Student: A loop phenylalanine on our target, nitrous-oxide reductase from Betaproteobacteria, nestles against the aromatic framework of a nanobody. I'd like to compare variants of that nanobody, numbering each chain sequentially rather than by an antibody scheme.

The target is: MTTGATAAWTRRRWLKAALAAAAPAALGLGTYHAAAAPRQVVIKMTVKRFEFSKKVIVVKKGVPVVIEITSLDVPHGFAVPDFHARAEIVMPGKVAQVRFTPDKIGEFQYLCDIFCGEGHEKLEGRLIVRV

The starting binder is: QWQLVESGGGLVQAGGSLRLSCTASGFNWFKHPDGWYRQTAGNEREWVAFITFSLRTYYADSVKGRFTISRDNAKNTVYLQMNSLKPEDTAVYYCAAERDSTYTSSWGQGTPVTVSS

Computed backbone of the complex, before any changes:
Amino acid sequence: MTTGATAAWTRRRWLKAALAAAAPAALGLGTYHAAAAPRQVVIKMTVKRFEFSKKVIVVKKGVPVVIEITSLDVPHGFAVPDFHARAEIVMPGKVAQVRFTPDKIGEFQYLCDIFCGEGHEKLEGRLIVRV
Amino acid sequence: QWQLVESGGGLVQAGGSLRLSCTASGFNWFKHPDGWYRQTAGNEREWVAFITFSLRTYYADSVKGRFTISRDNAKNTVYLQMNSLKPEDTAVYYCAAERDSTYTSSWGQGTPVTVSS
């Protein structure tokens, strides 16, 4: 597990960075800024009659989720009933955002909640929330 | 469980107007942007207009500027005001509603509209 190849590659790069950072406290503060980057997950998808481009979404409990969704054909809906989140409408050529933070572990569904045609009842996907 | 009843269709001359109504009962209005579809013989149903929960409206390109969708929440009724009607608007018009508590959708019976030249 601790091979010389791993040590040689990582150590040489880190040694150069350490020498360039003769003031390591300042670099630690800079790294500190980078570590404060966004905590949310963004999932991009499309919908058409009668499928979502993603049929399964896997997310973590407590991590904010942003669904960015657009239609490829007619107006659709998008809802996550168990987390009380929905778009007002998903229009062709526009991106709708749906935001929620899952607060329970399990398998749930997302679905189209605006009638979109005679296959509408099949237009759903699985949301898996894990630790 | 819940019901949709369309009305207001009929025969009208080109250039004329009709107002369609769709009344919903036994339904959770907070889950329903209400919409209108239409179907001509031999074709799939096509969407015409939607009105969202927040009363934002959307129209198919073929009807923009001529049709207006509106909602009266107190009456659980969605209207489609159709002006400047063309023979191409001849169709059976259907109201559509969001899926019920099991997210199962339903259609009304439809209301025929015939636009004569």
């Amino acid at each position: 597990m601790t091979t010389g190849a791993t040590a040689a590659w990582t150590r040489r790069r880190w040694l150069k960075a350490a020498l360039a950072a003769a003031a390591p406290a300042a670099l630690g503060l800079g790294t500190y800024h980078a570590a404060a980057a966004p905590r949310q997950v963004v999932i991009k998808m499309t919908v058409k009659r009668f499928e979502f481009s993603k049929k399964v979404i896997v997310v973590k409990k407590g991590v904010p989720v942003v669904i960015e969704i657009t239609s490829l054909d007619v107006p659709h809906g998008f809802a996550v009933p168990d987390f009380h989140a929905r778009a007002e409408i998903v229009m062709p050529g526009k991106v709708a955002q749906v935001r929620f933070t899952p607060d329970k572990i399990g398998e749930f569904q997302y679905l189209c909640d605006i009638f979109c045609g005679e296959g509408h009842e099949k237009l759903e996907g699985r949301l898996i929330v894990r630790v | 469980q819940w019901q949709l009843v369309e009305s207001g269709g009929g025969l009208v001359q080109a250039g004329g107007s009709l107002r369609l109504s769709c009344t919903a009962s036994g339904f959770n209005w907070f889950k329903h942007p209400d919409g209108w579809y239409r179907q001509t013989a031999g074709n799939e149903r096509e969407w015409v207009a939607f009105i969202t929960f927040s009363l934002r409206t959307y129209y198919a390109d073929s009807v923009k500027g001529r049709f207006t969708i509106s909602r009266d929440n107190a009456k659980n009724t969605v209207y489609l005001q159709m002006n400047s009607l063309k023979p191409e608007d001849t169709a059976v018009y259907y109201c559509a509603a969001e899926r019920d508590s099991t997210y199962t959708s339903s259609w009304g019976q439809g209301t025929p509209v015939t636009v004569s030249s």

Tutor: That residue is target Phe115, met by binder Tyr37, Ser105 and Trp107. The site is mostly loops, with a hydrophobic patch around target Ile89 and Met91 and charges at Arg86, Glu88 and Asp113. All structures and outcomes here are computed, so experiments might show something different. Each step is compared with the parent, the best design so far.

Student: Does S54N with R56N increase binding, decrease it or leave it unchanged?

Tutor: It increases predicted binding, and this becomes the parent. In the binder's CDR2, Ser54 donates a hydrogen bond to target Glu88, while Arg56 only grazes it. Afterward the roles swap, with Asn56 bonding and Asn54 hardly in contact. A short amide may suit position 56, though neither substitution is tested alone.

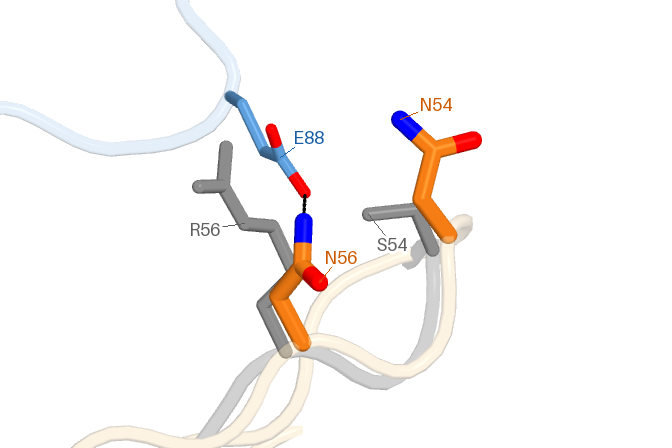
S54N and R56N beside target Glu88, with old side chains gray, new ones orange and target residues blue. The close-ups each come from a single predicted structure, whose polar contacts are dashed; the description keeps to bonds found in a majority of the models.

Student: With N56F and R99A, would the binder hold on more firmly?

Tutor: No, far less firmly in the prediction, so the parent stays. No reliable pose emerges. Phenylalanine cannot replace binder Asn56's hydrogen bond to target Glu88, which may be the cause. Binder Arg99 has no lasting target contact, but an indirect role in CDR3 remains possible.

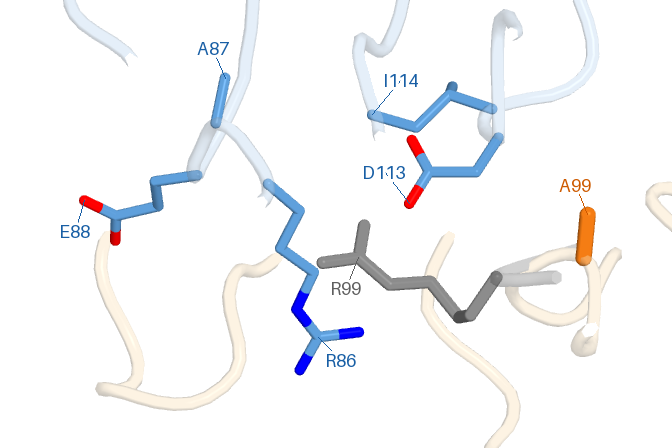
R99A, with the variant laid onto the parent's pose, near target Arg86, Glu88 and Asp113.

Student: Would Y58T be preferred over the parent?

Tutor: No, the parent is predicted to bind far better. Binder Tyr58 in CDR2 lies against target Ile89 and Met91, and with threonine the binder cannot be placed with confidence. The small side chain probably leaves that hydrophobic patch uncovered.

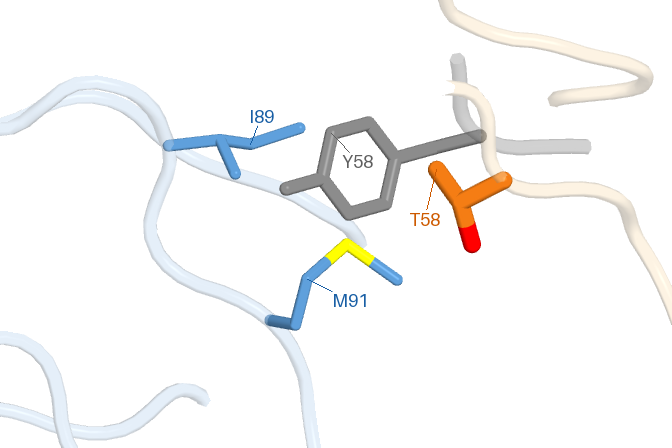
Y58T beside target Ile89 and Met91.

Student: With Y58W and T104R, does it still hold on as well?

Tutor: No, it is expected to hold less well. Binder Trp58 still covers target Ile89 and Met91 and reaches Glu88, but the pose shifts and binder Tyr37 loses its hydrogen bond to the backbone of target Phe115. In CDR3, Arg104 loses threonine's faint touch on target Glu121. The larger ring may displace the binder, though either substitution could contribute.

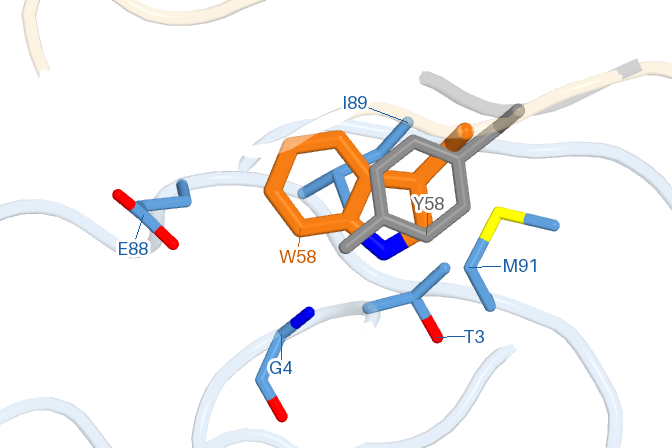
Y58W with target Glu88, Ile89 and Met91.

Student: Does P33A make it hold more tightly?

Tutor: Seemingly yes, going by the prediction, and it is carried forward. Binder Pro33 in CDR1 makes no stable contact, whereas alanine brushes target Glu88 and Ile114. Its binder neighbor His32 also gains contact with target Glu88. Removing proline's rigid ring may let the loop settle closer.

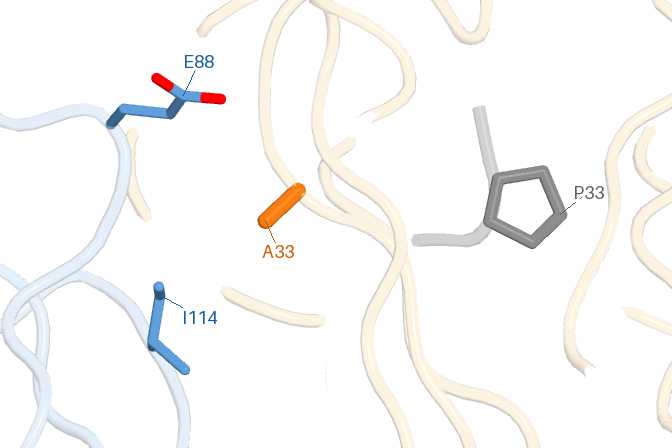
P33A, with the old binder laid onto the new pose, near target Glu88 and Ile114.

Student: T52Y with F53D: good idea or bad idea for binding?

Tutor: Bad idea; predicted binding drops sharply. Binder Tyr52 reaches target Ile89 and Ile114 and bonds to the Ile89 backbone, but gives up threonine's hydrogen bond to target Glu88. Binder Asp53 loses phenylalanine's contact with that glutamate, and binder His32 and Asn54 stop packing against it, although Tyr58 gains a bond to it. Added bulk or a nearby negative charge may upset this cluster.

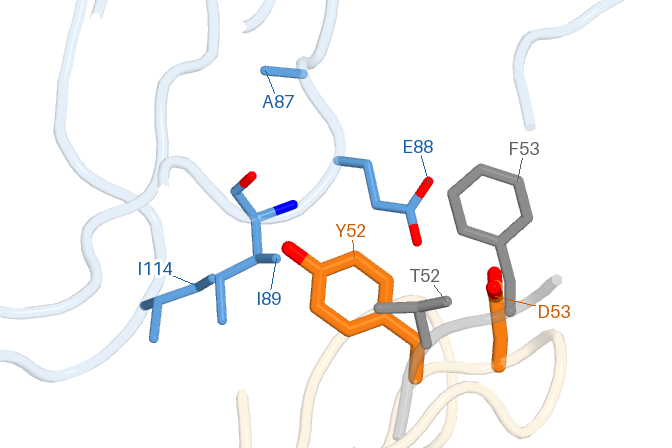
T52Y and F53D with target Ala87, Glu88, Ile89 and Ile114.

Student: How would you classify the effect of N54Y with Y58A?

Tutor: Predicted binding is greatly decreased, and no dependable pose remains. In the current parent, binder Asn54 hydrogen-bonds to target Glu88, and binder Tyr58 covers target Ile89 and Met91. Losing the ring at 58 could be enough, as Y58T suggests, so the effect of Tyr54 is unknown.

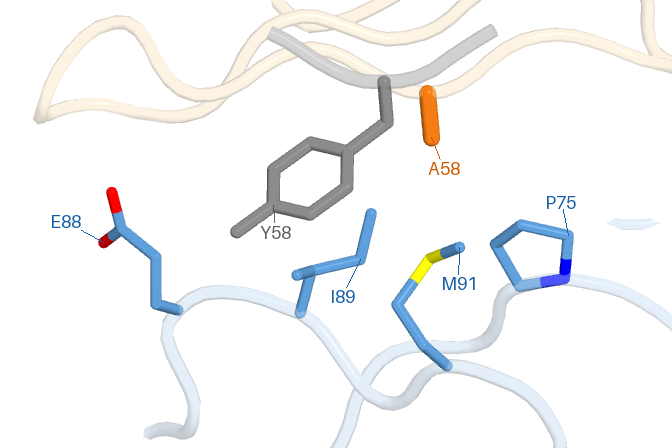
Y58A with target Pro75, Glu88, Ile89 and Met91.

Student: If it carried E98N and Y103W, would it grip more firmly?

Tutor: No, less firmly, as modelled. In CDR3, binder Glu98 forms a salt bridge with target Arg86, which Asn98 trades for a bond to the backbone of target Asp113. Binder Tyr103 rests on target Ala79, Pro81, Arg86 and Asp113, while tryptophan merely skims target Leu111. Either loss could matter.

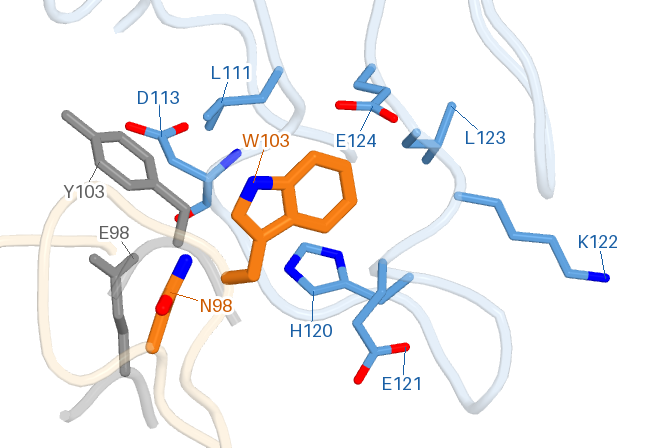
Y103W and E98N, with the old binder laid onto the new pose, near target Leu111, Asp113 and Glu121.

Student: Would E98K be preferred for engaging the target?

Tutor: No, the parent's computed binding is far better. Binder Lys98 pairs with target Asp113, which glutamate would tend to repel, but now faces a like charge in target Arg86. Binder His32, Thr52 and Phe53 also lose interactions with target Glu88. Of the two opposite charges here, the arginine appears to be the more useful partner.

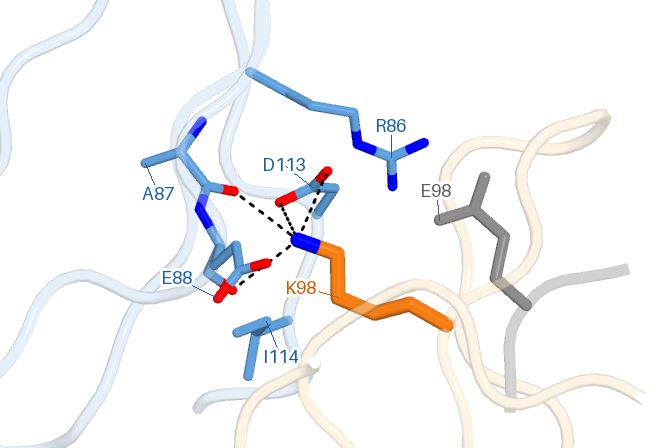
E98K among target Arg86, Glu88, Asp113 and Ile114.

Student: Does the H32N variant hold on as well as the parent?

Tutor: No, its predicted hold is weaker. Binder His32 fits against target Arg86, Glu88, Asp113 and Ile114. Asparagine hydrogen-bonds to Arg86 and the Asp113 backbone, but no longer reaches Glu88 or Ile114. The new bonds apparently do not make up for the ring's broad contact.

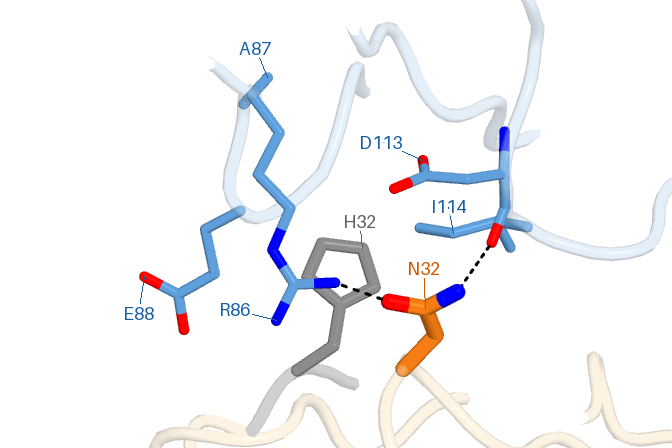
H32N among target Arg86, Glu88, Asp113 and Ile114.

Student: Do H32V and Y103F together tighten the grip?

Tutor: Seemingly not; the modelled grip loosens greatly. Binder Val32 keeps only target Arg86. Binder Phe103, lacking tyrosine's hydroxyl, leaves target Ala79, Pro81 and Arg86 and lies against Leu111 and Asp113. Both positions lose coverage, so the blame cannot be divided.

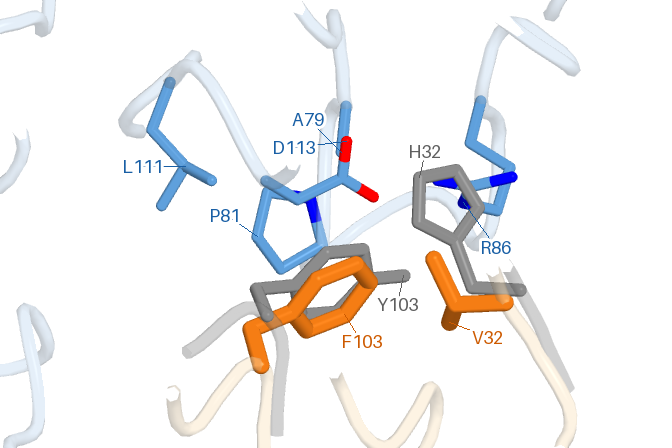
Y103F and H32V, with the old binder laid onto the new pose, near target Pro81, Arg86, Leu111 and Asp113.

Student: Is A33G with Y58S a good or bad idea?

Tutor: A bad one; expected binding falls steeply, and the pose becomes uncertain. Glycine removes binder Ala33's light contact and may loosen CDR1, while serine is probably too small to cover target Ile89 and Met91. That agrees with the other small residues at binder position 58.

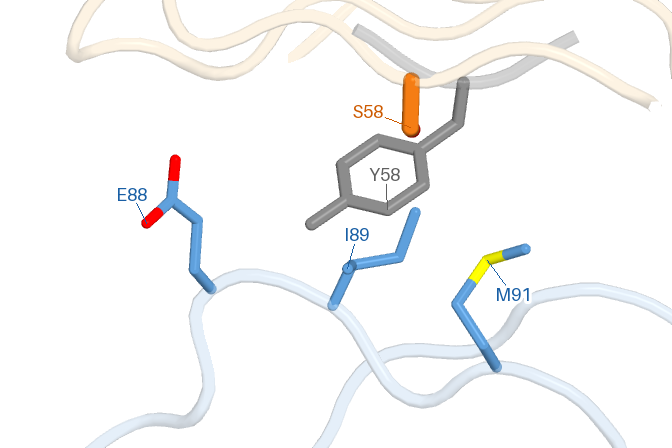
Y58S with target Glu88, Ile89 and Met91.

Student: Is binding increased, decreased or unchanged with H32E?

Tutor: Decreased, by the prediction. Binder Glu32 gains a salt bridge with target Arg86, but sits near the negative target Asp113 and loses histidine's packing. With opposite charges so close on the target, attracting one can mean repelling the other.

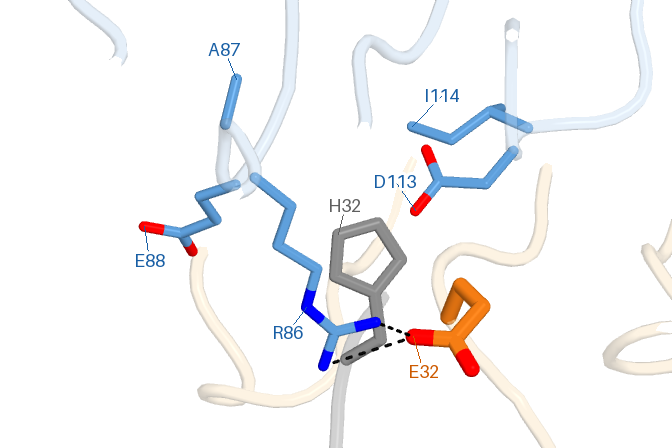
H32E among target Arg86, Glu88, Asp113 and Ile114.

Student: Would N54S with S105T give a firmer hold?

Tutor: Yes, the computed hold is firmer, and this is the new parent. Binder position 54 returns to serine, bonding to target Glu88 through both backbone and side chain. In CDR3, Ser105 only brushes target Asp113 and Phe115 in the outgoing parent, whereas threonine, with its extra methyl, sits against Phe115. Either substitution may help, despite binder Phe53 losing contact with target Glu88.

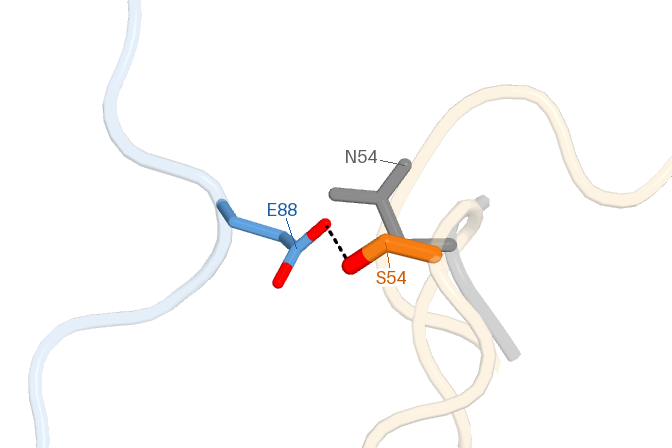
N54S beside target Glu88.

Student: Would H32Q be preferred over this parent?

Tutor: No, the parent is expected to bind better. Binder Gln32 hydrogen-bonds to target Arg86 but loses the ring's packing. Even with a new salt bridge from binder Asp100 to that arginine, a flexible amide seems a poorer fit than histidine.

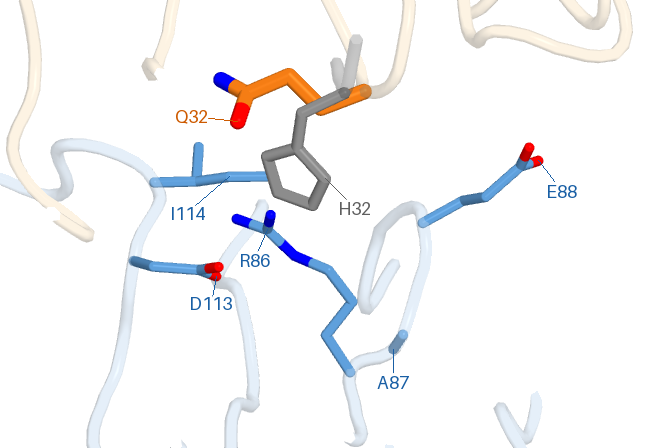
H32Q among target Arg86, Glu88, Asp113 and Ile114.

Student: With F50R and N56Y, does it hold as well as before?

Tutor: No, far less well in the prediction, with no trustworthy pose. Binder Phe50 in CDR2 contacts target Pro75, Ile89 and Ile114, a greasy surface likely to suit arginine poorly. Tyrosine also replaces binder Asn56, a hydrogen-bond partner of target Glu88. Both are plausible causes.

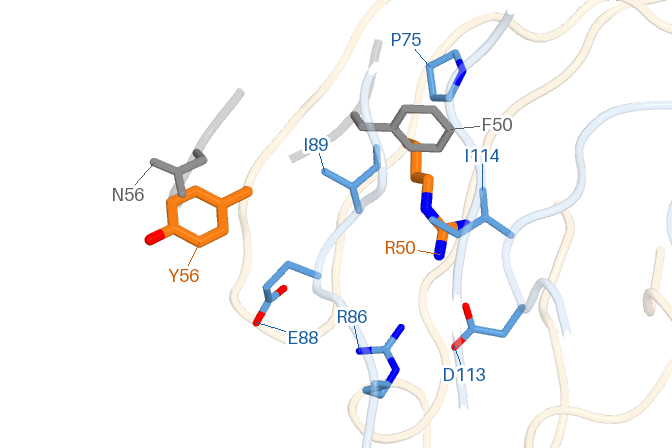
F50R and N56Y with target Pro75, Glu88, Ile89 and Ile114.

Student: Does Y103L hold on more tightly?

Tutor: Seemingly not; its predicted grip loosens. Binder Leu103 meets target Leu111 and Glu121 instead of the tyrosine's patch around target Pro81, and binder His32 loses contact with target Glu88 and Asp113. As with tryptophan and phenylalanine, being hydrophobic does not seem enough to keep tyrosine's place.

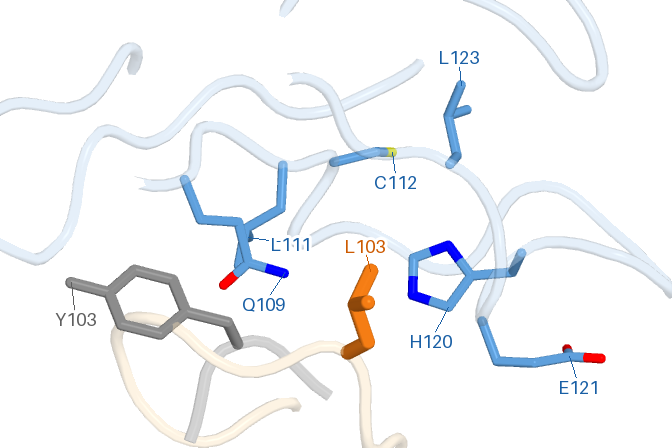
Y103L, with the old binder laid onto the new pose, near target Leu111 and Glu121.

Student: S54R with E98R: good or bad for binding?

Tutor: Bad; computed binding drops. Binder Arg54 loses serine's hydrogen bonds and scarcely reaches target Glu88. Binder Arg98 pairs with target Asp113 and bonds to the backbone of target Ala87 and Glu88, but sits near the positive target Arg86. Those bonds, or binder Asp100's new bridge to that arginine, may explain why the loss is smaller than with E98K.

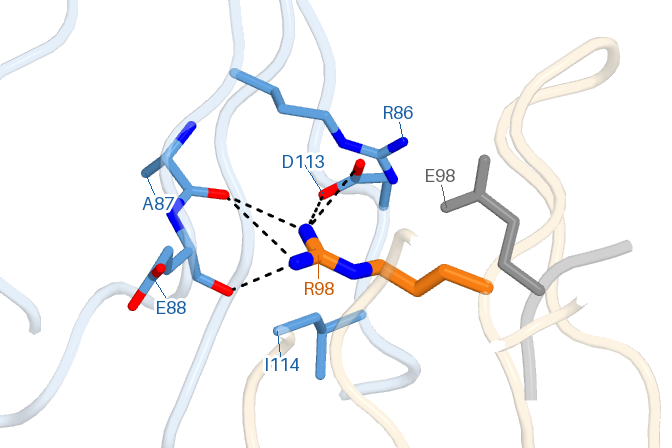
E98R among target Arg86, Ala87, Glu88 and Asp113.

Student: Which design ranks highest overall?

Tutor: The one from the N54S and S105T step, predicted to bind far better than the start and with a confidently modelled interface. Since position 54 is serine again, its net substitutions are P33A, R56N and S105T.

Its sequence is: QWQLVESGGGLVQAGGSLRLSCTASGFNWFKHADGWYRQTAGNEREWVAFITFSLNTYYADSVKGRFTISRDNAKNTVYLQMNSLKPEDTAVYYCAAERDSTYTTSWGQGTPVTVSS

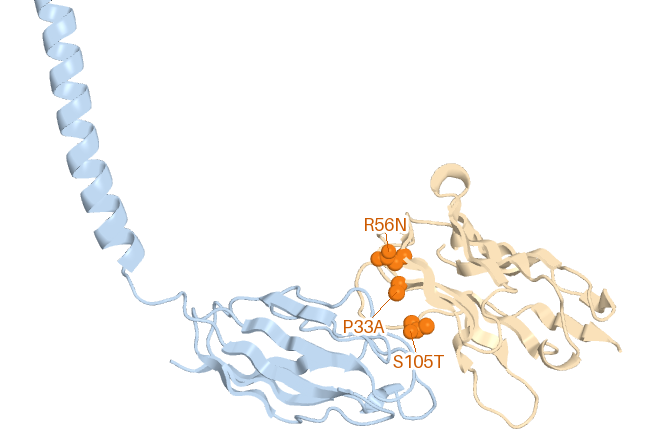
The whole final complex, with the target pale blue, the binder pale orange and the side chains that differ from the start as orange spheres.

Student: So what does this target want from a binder?

Tutor: The predictions favor aromatic cover for its hydrophobic loops. Binder Trp47, Phe50 and Tyr58 span target Pro75, Ile89, Met91 and Ile114, while binder Tyr37, Thr105 and Trp107 surround target Phe115. The clearest evidence is for Tyr58; the framework residues are never varied.

Around target Glu88, they favor compact hydrogen-bond donors, namely binder Thr52, Ser54 and Asn56. Near target Arg86 and Asp113, they favor binder His32 with alanine beside it, Glu98 for the salt bridge and Tyr103 for packing.

They disfavor small residues at binder position 58, positive charge at 98, and trading the ring at 32 for a polar contact. Bulky replacements at 52, 54 and 56 and arginine at 50 also look risky, though each appears only alongside another substitution. On this surface, a new hydrogen bond or salt bridge seldom seems to repay lost packing.